# Designing a minibinder against LrpC

The target is the HTH-type transcriptional regulator LrpC from Bacilli.

Target sequence: MDRTDRKILSLLENNGRMSMKELAHEVSLTAPATKERVNKLEESGVIKGYKTEISLEKLDRSITAFILFETDRCKDFYQFSLNHPEVLECHRLAGQYSYLIKISTFSMETLEDFVDEAIKYGKSSTHLIFSSASKNVFSGEEM

Starting binder sequence: GLIAEFDALIAEAEEAGESPEDLAQYRRGRGVLDHLLNGPPSRDYVVIADEPPEPSPEATDDERAARRVHMRSVELLIEAARRNRRRR

The predicted pose of the binder on its target:
Amino acid sequence: MDRTDRKILSLLENNGRMSMKELAHEVSLTAPATKERVNKLEESGVIKGYKTEISLEKLDRSITAFILFETDRCKDFYQFSLNHPEVLECHRLAGQYSYLIKISTFSMETLEDFVDEAIKYGKSSTHLIFSSASKNVFSGEEM
Amino acid sequence: GLIAEFDALIAEAEEAGESPEDLAQYRRGRGVLDHLLNGPPSRDYVVIADEPPEPSPEATDDERAARRVHMRSVELLIEAARRNRRRR
Repeated sequence: MDRTDRKILSLLENNGRMSMKELAHEVSLTAPATKERVNKLEESGVIKGYKTEISLEKLDRSITAFILFETDRCKDFYQFSLNHPEVLECHRLAGQYSYLIKISTFSMETLEDFVDEAIKYGKSSTHLIFSSASKNVFSGEEM
Repeated sequence: GLIAEFDALIAEAEEAGESPEDLAQYRRGRGVLDHLLNGPPSRDYVVIADEPPEPSPEATDDERAARRVHMRSVELLIEAARRNRRRR
């Protein structure tokens, strides 16, 4: 993977709807050459796919938490978590805790409702997220 | 109290013209604060937040004030969670 490929990835991470024409312009290649590079990145699995970033705030689902969970009933809890529509991520952990769950809910009350059901499987520690920061794999400033 | 102080922080952020996204975050936090203080004690809540980096020497007075408001709001939420835990 060369410098041009990294620039393509950076641009697509910031705008997955960028046209091939726009992308080619930004990397100073022809559209066919740029398309070939993108196809190779997709075929190799470096680009796994494209997703829409959705605002939880605009959906009124902005109460978010990480829940650390300790359970002897790992298979049952895993299935419970995956079937729950408000659970966004479920991570199996090593050590004291068995799982880390990321959840988004409409209110503190609905978060409490989830926890009330979940504690039937074990013990939890709910970490309310007030603020967070994240970065893309390829920072825009590195272009 | 904690609620009155949080409301003062929101008013400061509004007067300073902080972004709609930041104001929404504070208003959401205000609702969480109220729930932790006045709602039923039912969970061991911990509050987490990113810690913004120390301001650069080139940071404006407005940027420094916004960081102060953010950090203080986090402190108030942490205290509310601590009080909620003690009521159990």

All structures and binding outcomes here are computed predictions, and none has been measured.

## Step 1. Q25->F and Y45->A

The binder's helix residue Q25 rests on target F130, while its loop residue Y45 touches target M108, T126 and L128 and hydrogen-bonds to E112. Mutating both is predicted to weaken binding, and no reliable complex emerges. Losing the tyrosine ring may leave a hollow, although either mutation could be responsible.

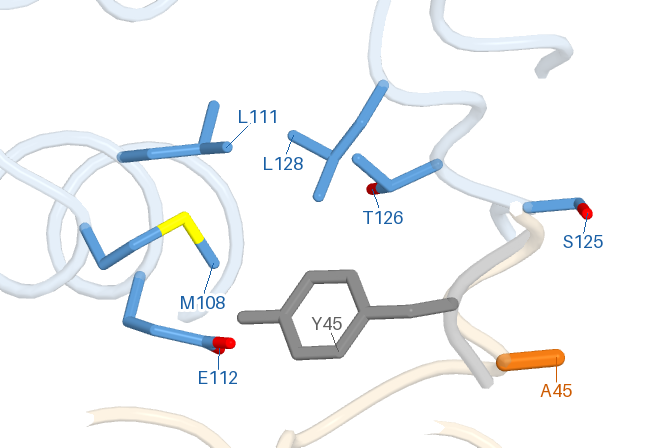
Y45->A, with the old side chain gray, the new one orange and target residues, including M108, E112 and L128, blue. Only one of the repeated predictions is pictured each time, with dashes for its possible hydrogen bonds; a bond that most other predictions lack is treated as absent in the text.

## Step 2. D50->K

In a binder loop, D50 touches and hydrogen-bonds to target S131 and S132. Lysine is predicted to be harmful, leaving the binder's placement uncertain. A flexible, positive side chain may fit poorly against these serines.

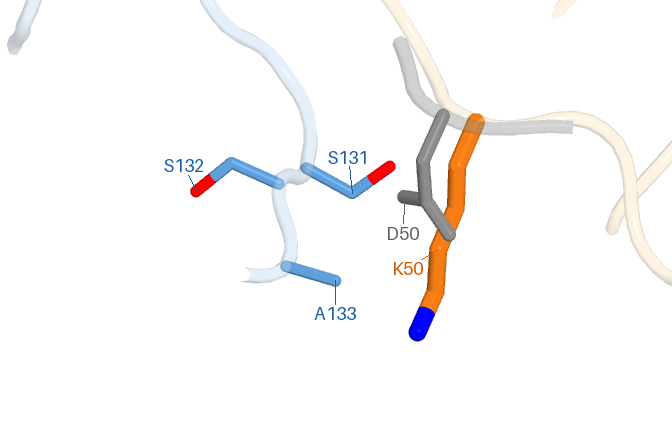
D50->K beside target S131, S132 and A133.

## Step 3. V47->F and A49->V

On the binder's strand, V47 contacts target L128 and A49 contacts target F130. Enlarging both is predicted to weaken binding. No dependable pose results, perhaps because the added bulk holds the strand away from the target.

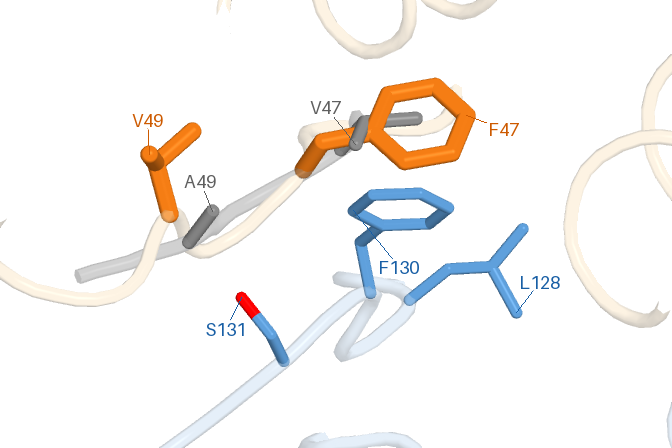
V47->F and A49->V near target L128, F130 and S131.

## Step 4. Q25->H

Binder Q25, against target F130, now changes alone. Histidine is predicted to be harmless. It preserves that contact, and binder S73 also reaches F130, but without a clear gain the starting design stays.

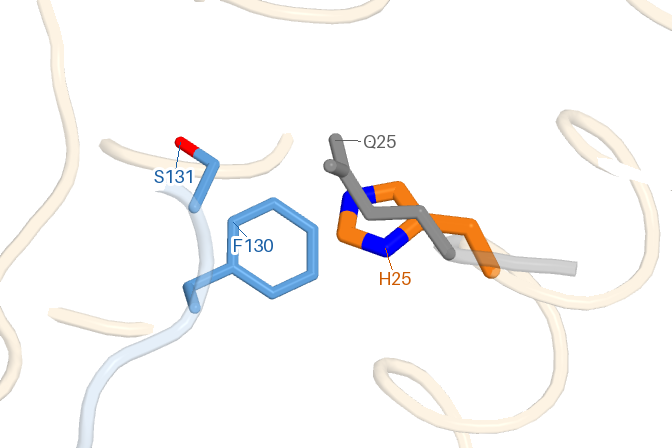
Q25->H beside target F130 and S131.

## Step 5. G29->L, H35->R, Y45->F and I48->V

In the binder's second helix, G29 grazes target F130, and H35 meets target M108, E109 and E112. Binder Y45 also hydrogen-bonds to E112, while strand residue I48 lies against target F66, H127 and I129. Together the mutations are predicted to be harmful. Without a trustworthy complex, the cause remains open.

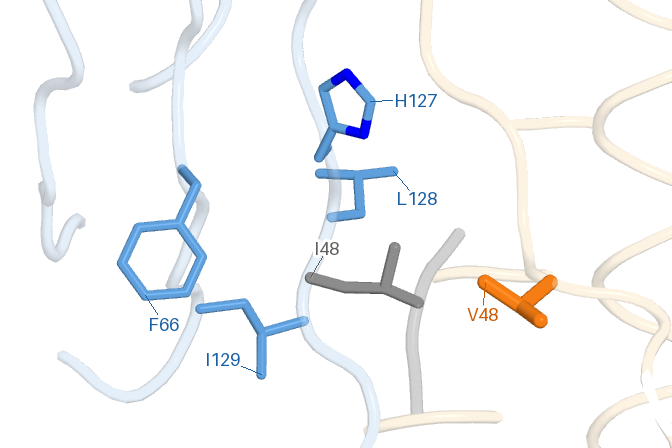
I48->V overlaid on the earlier design's pose, near target F66, H127 and I129.

## Step 6. L77->V

From the binder's third helix, L77 reaches target F130. Valine is predicted to weaken binding, and the docking becomes uncertain. Its shorter reach or poorer helix-forming tendency could explain this.

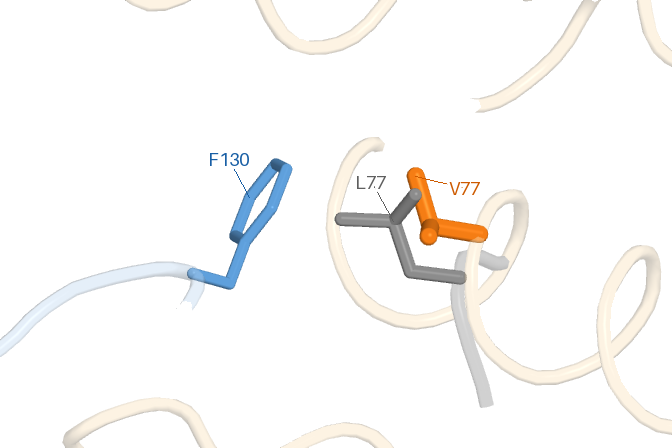
L77->V beside target F130.

## Step 7. Q25->Y

Tyrosine replaces binder Q25 next to target F130. The mutation is predicted to be harmful and yields no convincing pose. Since histidine is tolerated, the larger ring may exceed the available space.

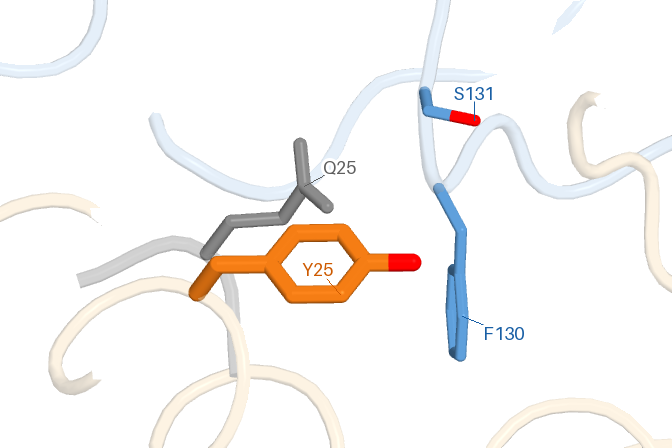
Q25->Y near target F130 and S131.

## Step 8. D50->Y

Binder D50, hydrogen-bonded to target S131 and S132, becomes aromatic. This is predicted to strengthen binding and gives the best design so far. Y50 keeps the backbone bonds to S131 and extends its packing to target A133. Elsewhere, binder A24 gains contact with target E57, while binder V47 loses target L128. A broad ring against the target's loop probably outweighs the aspartate's lost hydrogen bonds.

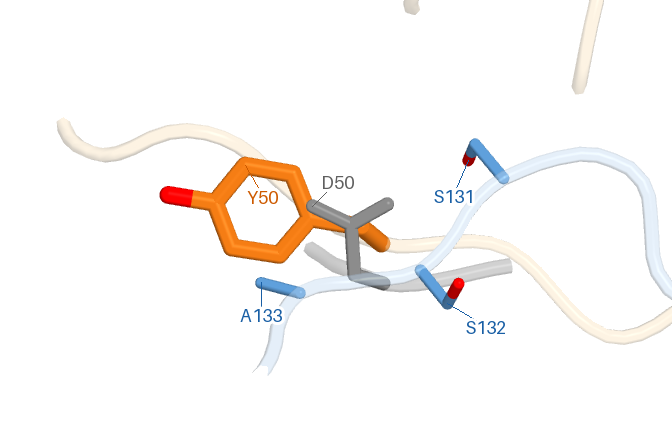
D50->Y beside target S131, S132 and A133.

## Step 9. H35->R and Y45->H

Binder H35 and Y45 both touch target M108 and hydrogen-bond to E112. Replacing them is predicted to weaken binding greatly, with no reliable pose. Arginine's charge might seem suited to E112, but the pair may sacrifice too much packing.

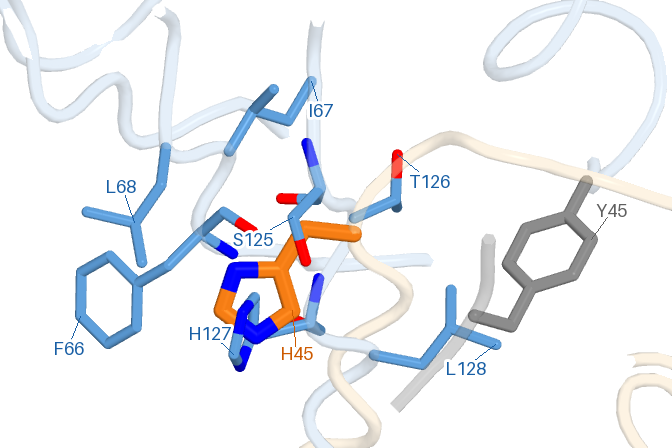
Y45->H overlaid on the earlier design's pose, near target F66, T126 and L128.

## Step 10. V46->T

Binder V46 pairs its backbone with target T126 and L128 and leans on H127. Threonine is predicted to be helpful and is carried forward. The pairing persists, a hydrogen bond to H127 appears, and binder V47 regains target L128. Threonine likely suits this site because it adds a hydroxyl to valine's strand-friendly branched shape.

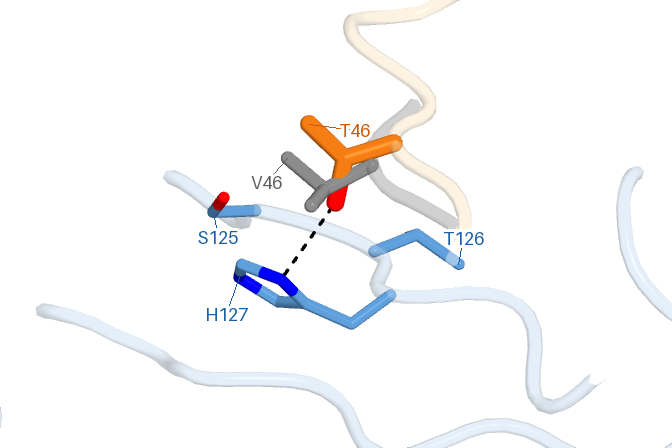
V46->T beside target S125, T126 and H127.

## Step 11. T46->V, I48->V, Y50->D and H70->F

Binder T46 and Y50, which meet target H127 and the S131 loop respectively, revert to their starting residues. Binder I48 shortens beside target F66, and binder H70, a helix residue touching target F130 and hydrogen-bonding to S131, becomes nonpolar. The set is predicted to be very harmful, and no credible complex forms. Undoing two gains probably contributes.

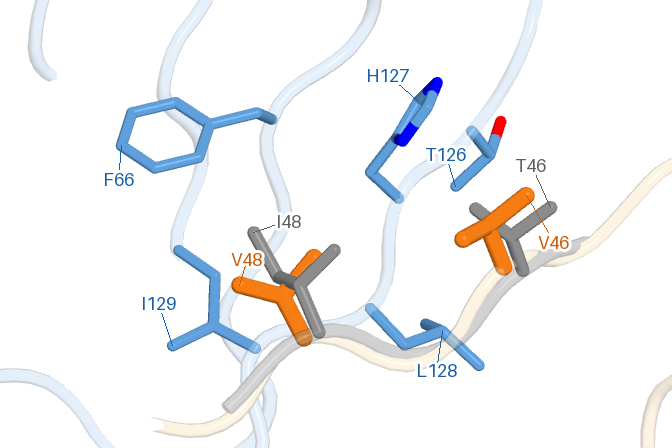
I48->V and T46->V near target F66, H127 and I129.

## Step 12. Q25->Y, R28->L, Y45->M and V74->W

Binder Q25 and V74 contact target F130, binder R28 forms a salt bridge with target E57, and binder Y45 covers target M108 and L128. These mutations are predicted to weaken binding sharply. The pose is unresolved, so crowding around F130 and loss of the salt bridge are only possible explanations.

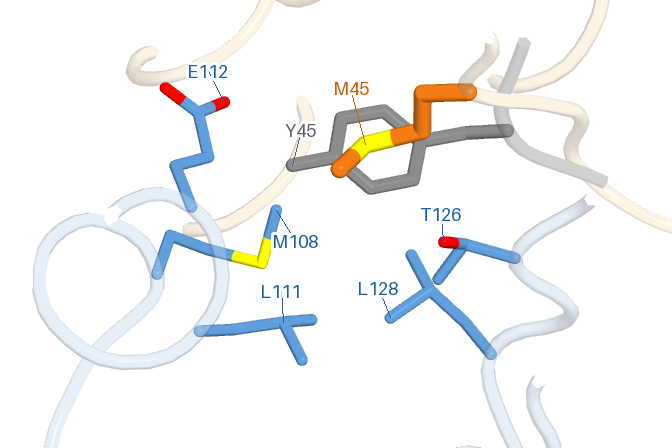
Y45->M among target M108, L111, E112, T126 and L128.

## Step 13. R28->I, H35->R, T46->M and A49->E

Binder R28, H35 and T46 make polar contacts with target E57, E112 and H127 respectively, and binder A49 sits against target F130. The combination is predicted to be very harmful, with no dependable docking. Disturbing those contacts while placing a charge beside a nonpolar ring could account for it.

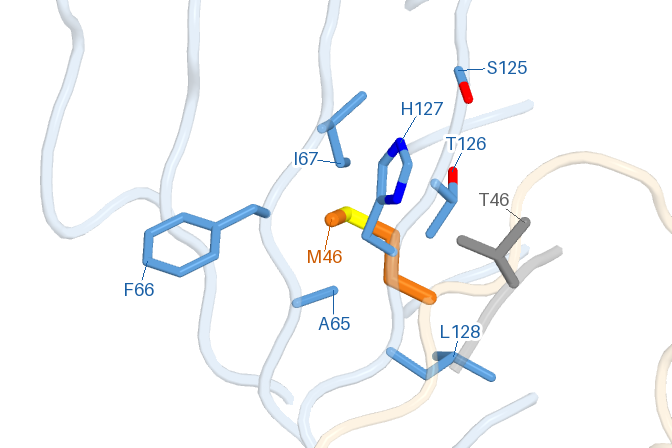
T46->M overlaid on the earlier design's pose, near target F66, T126 and H127.

## Step 14. S42->N

In the best design so far, loop residue S42 has no persistent target contact. Asparagine is predicted to leave binding about the same and is not kept. It finds no steady partner either, which likely explains the result.

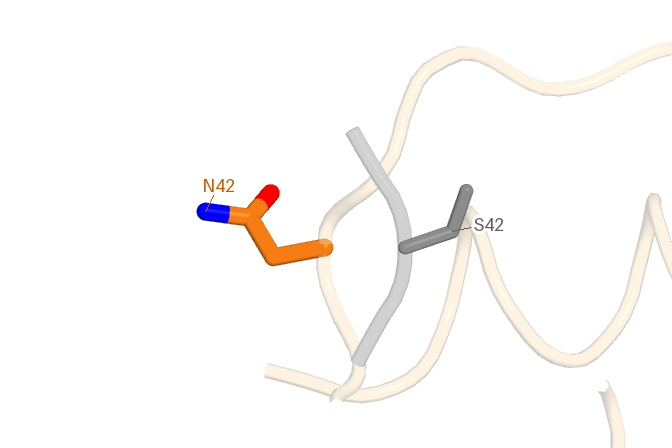
S42->N, with no target residue close enough to draw.

## Step 15. H35->Y and S42->N

Binder H35 touches target M108 and hydrogen-bonds to E112, while binder S42 lacks a steady partner. The pair is predicted to strengthen binding, and both mutations are kept. Y35 lies against target M108 and E109, N42 brushes target E112, and binder R43 gains a salt bridge to E112. Because S42->N alone is neutral, tyrosine probably drives the gain, perhaps by covering more of the target helix.

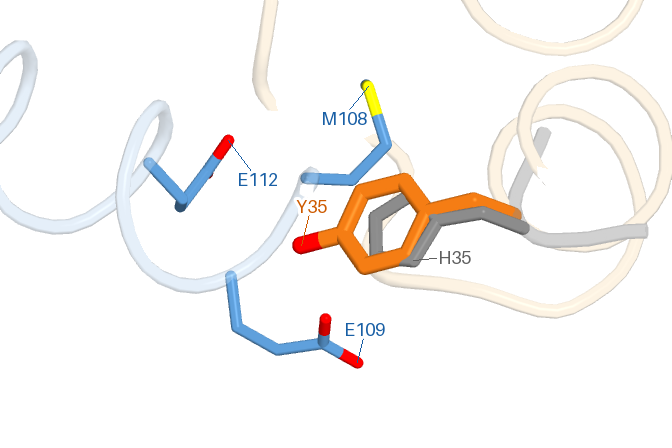
H35->Y beside target M108, E109 and E112.

## Step 16. Q25->L

Binder Q25 still rests on target F130. Leucine is predicted to be harmless but offers no clear advantage, so glutamine stays. L25 touches target F130 and S131, suggesting that size matters more here than polarity.

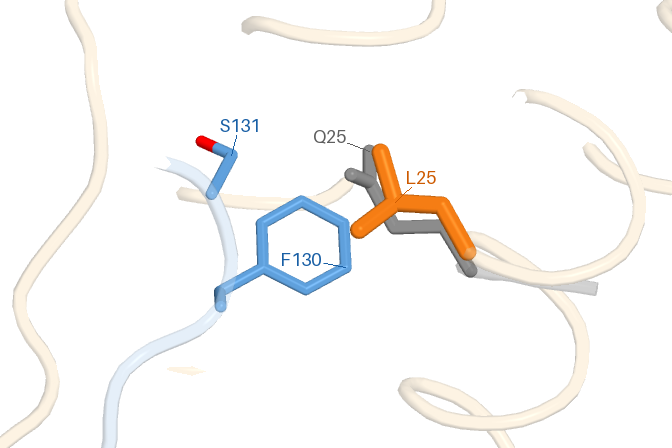
Q25->L beside target F130 and S131.

## Step 17. L36->S

L36, in the binder's second helix, contacts target L128. Serine is predicted to weaken binding greatly. That contact disappears, and target E112 loses its bonds to binder R43 and Y45, though it gains one to binder Y35. Leucine's nonpolar bulk may help hold the neighboring loop in place.

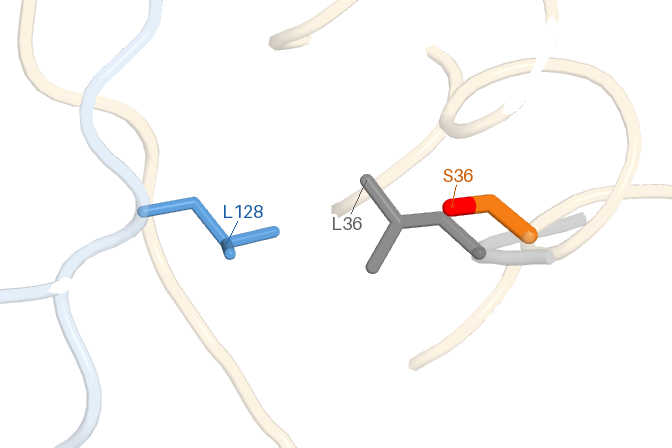
L36->S near target L128.

## Step 18. E18->A, P41->A, Y45->W and V74->A

Binder loop residues E18 and P41 make no lasting target contact. Binder Y45 touches target M108, T126 and L128 and hydrogen-bonds to E112, and binder V74 meets target F130. The set is predicted to be helpful and becomes the best design so far.

W45 gives up the hydrogen bond but adds packing against target L111 and E112, while A74 still touches target F130. Binder Y35 now hydrogen-bonds to E112, binder Q25 trades packing on F130 for a bond to its backbone, and binder L36 loses target L128. Tryptophan's wider ring is a plausible cause, but its effect is not isolated.

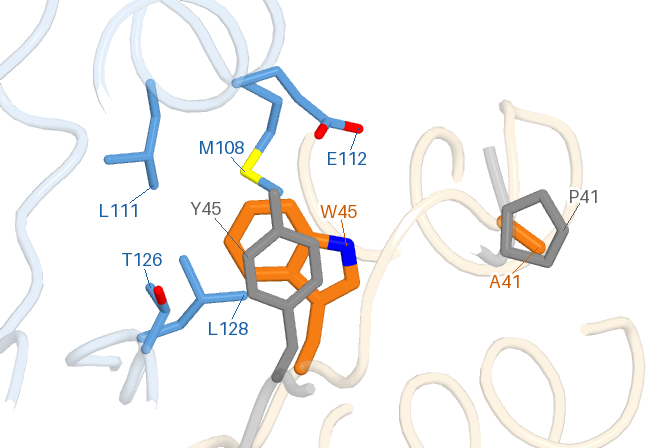
Y45->W and P41->A with target M108, L111, E112, T126 and L128.

## Step 19. A24->S, Y35->F, I48->V and Y50->W

Binder A24 touches target E57, and binder Y35 spans target M108, E109 and E112. Binder I48 reaches target F66, H127 and I129, and binder Y50 lines target S131 to A133. The mutations are predicted to weaken binding and are dropped.

S24 adds a hydrogen bond to target E57, and W50 keeps the loop contacts. However, F35 retains only target M108, and V48 no longer reaches target F66. Target E112 gains a bond to binder N42 but loses its salt bridge with binder R43. The losses probably outweigh the additions.

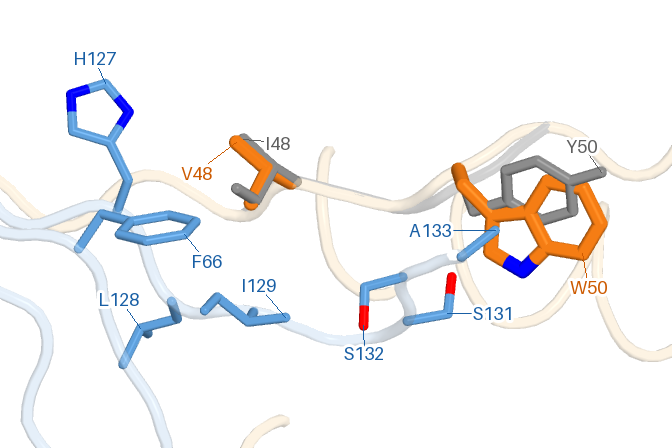
I48->V and Y50->W near target F66, H127, I129 and S131 to A133.

## The resulting design

The best design overall comes from step 18 and is predicted to bind far more strongly than the start. It carries E18->A, H35->Y, P41->A, S42->N, Y45->W, V46->T, D50->Y and V74->A.

Final binder sequence: GLIAEFDALIAEAEEAGASPEDLAQYRRGRGVLDYLLNGPANRDWTVIAYEPPEPSPEATDDERAARRVHMRSAELLIEAARRNRRRR

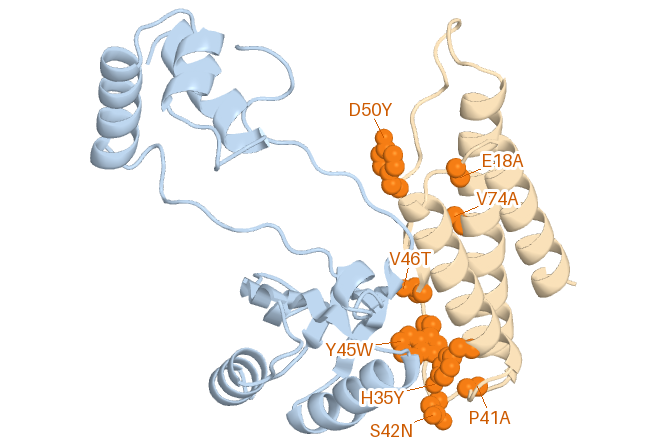
The final complex, with the target pale blue, the binder pale orange and side chains that differ from the start as orange spheres.

## What LrpC wants from a binder

The predictions favor a binder strand that pairs backbone to backbone with target T126 to S131. Along this stretch they prefer threonine at binder position 46 to bond with target H127, isoleucine at 48 to reach target F66, and tyrosine at 50 to cover the target's loop.

Against the target helix bearing M108 and E112, they favor large aromatics, binder Y35 and W45, with nonpolar L36 nearby, although the evidence for tryptophan comes from a combined mutation. Binder R28 complements target E57, and binder R43 pairs with target E112 and D116. Target F130 sits among binder Y26, A49, S73, A74 and L77, with a medium-sized side chain at binder position 25.

The predictions disfavor tyrosine at binder position 25, serine at 36, lysine at 50 and valine at 77. Less certainly, since the mutations come in groups, they argue against shrinking binder positions 45 or 48, enlarging 47 and 49, removing the charge at 28, or placing arginine at 35.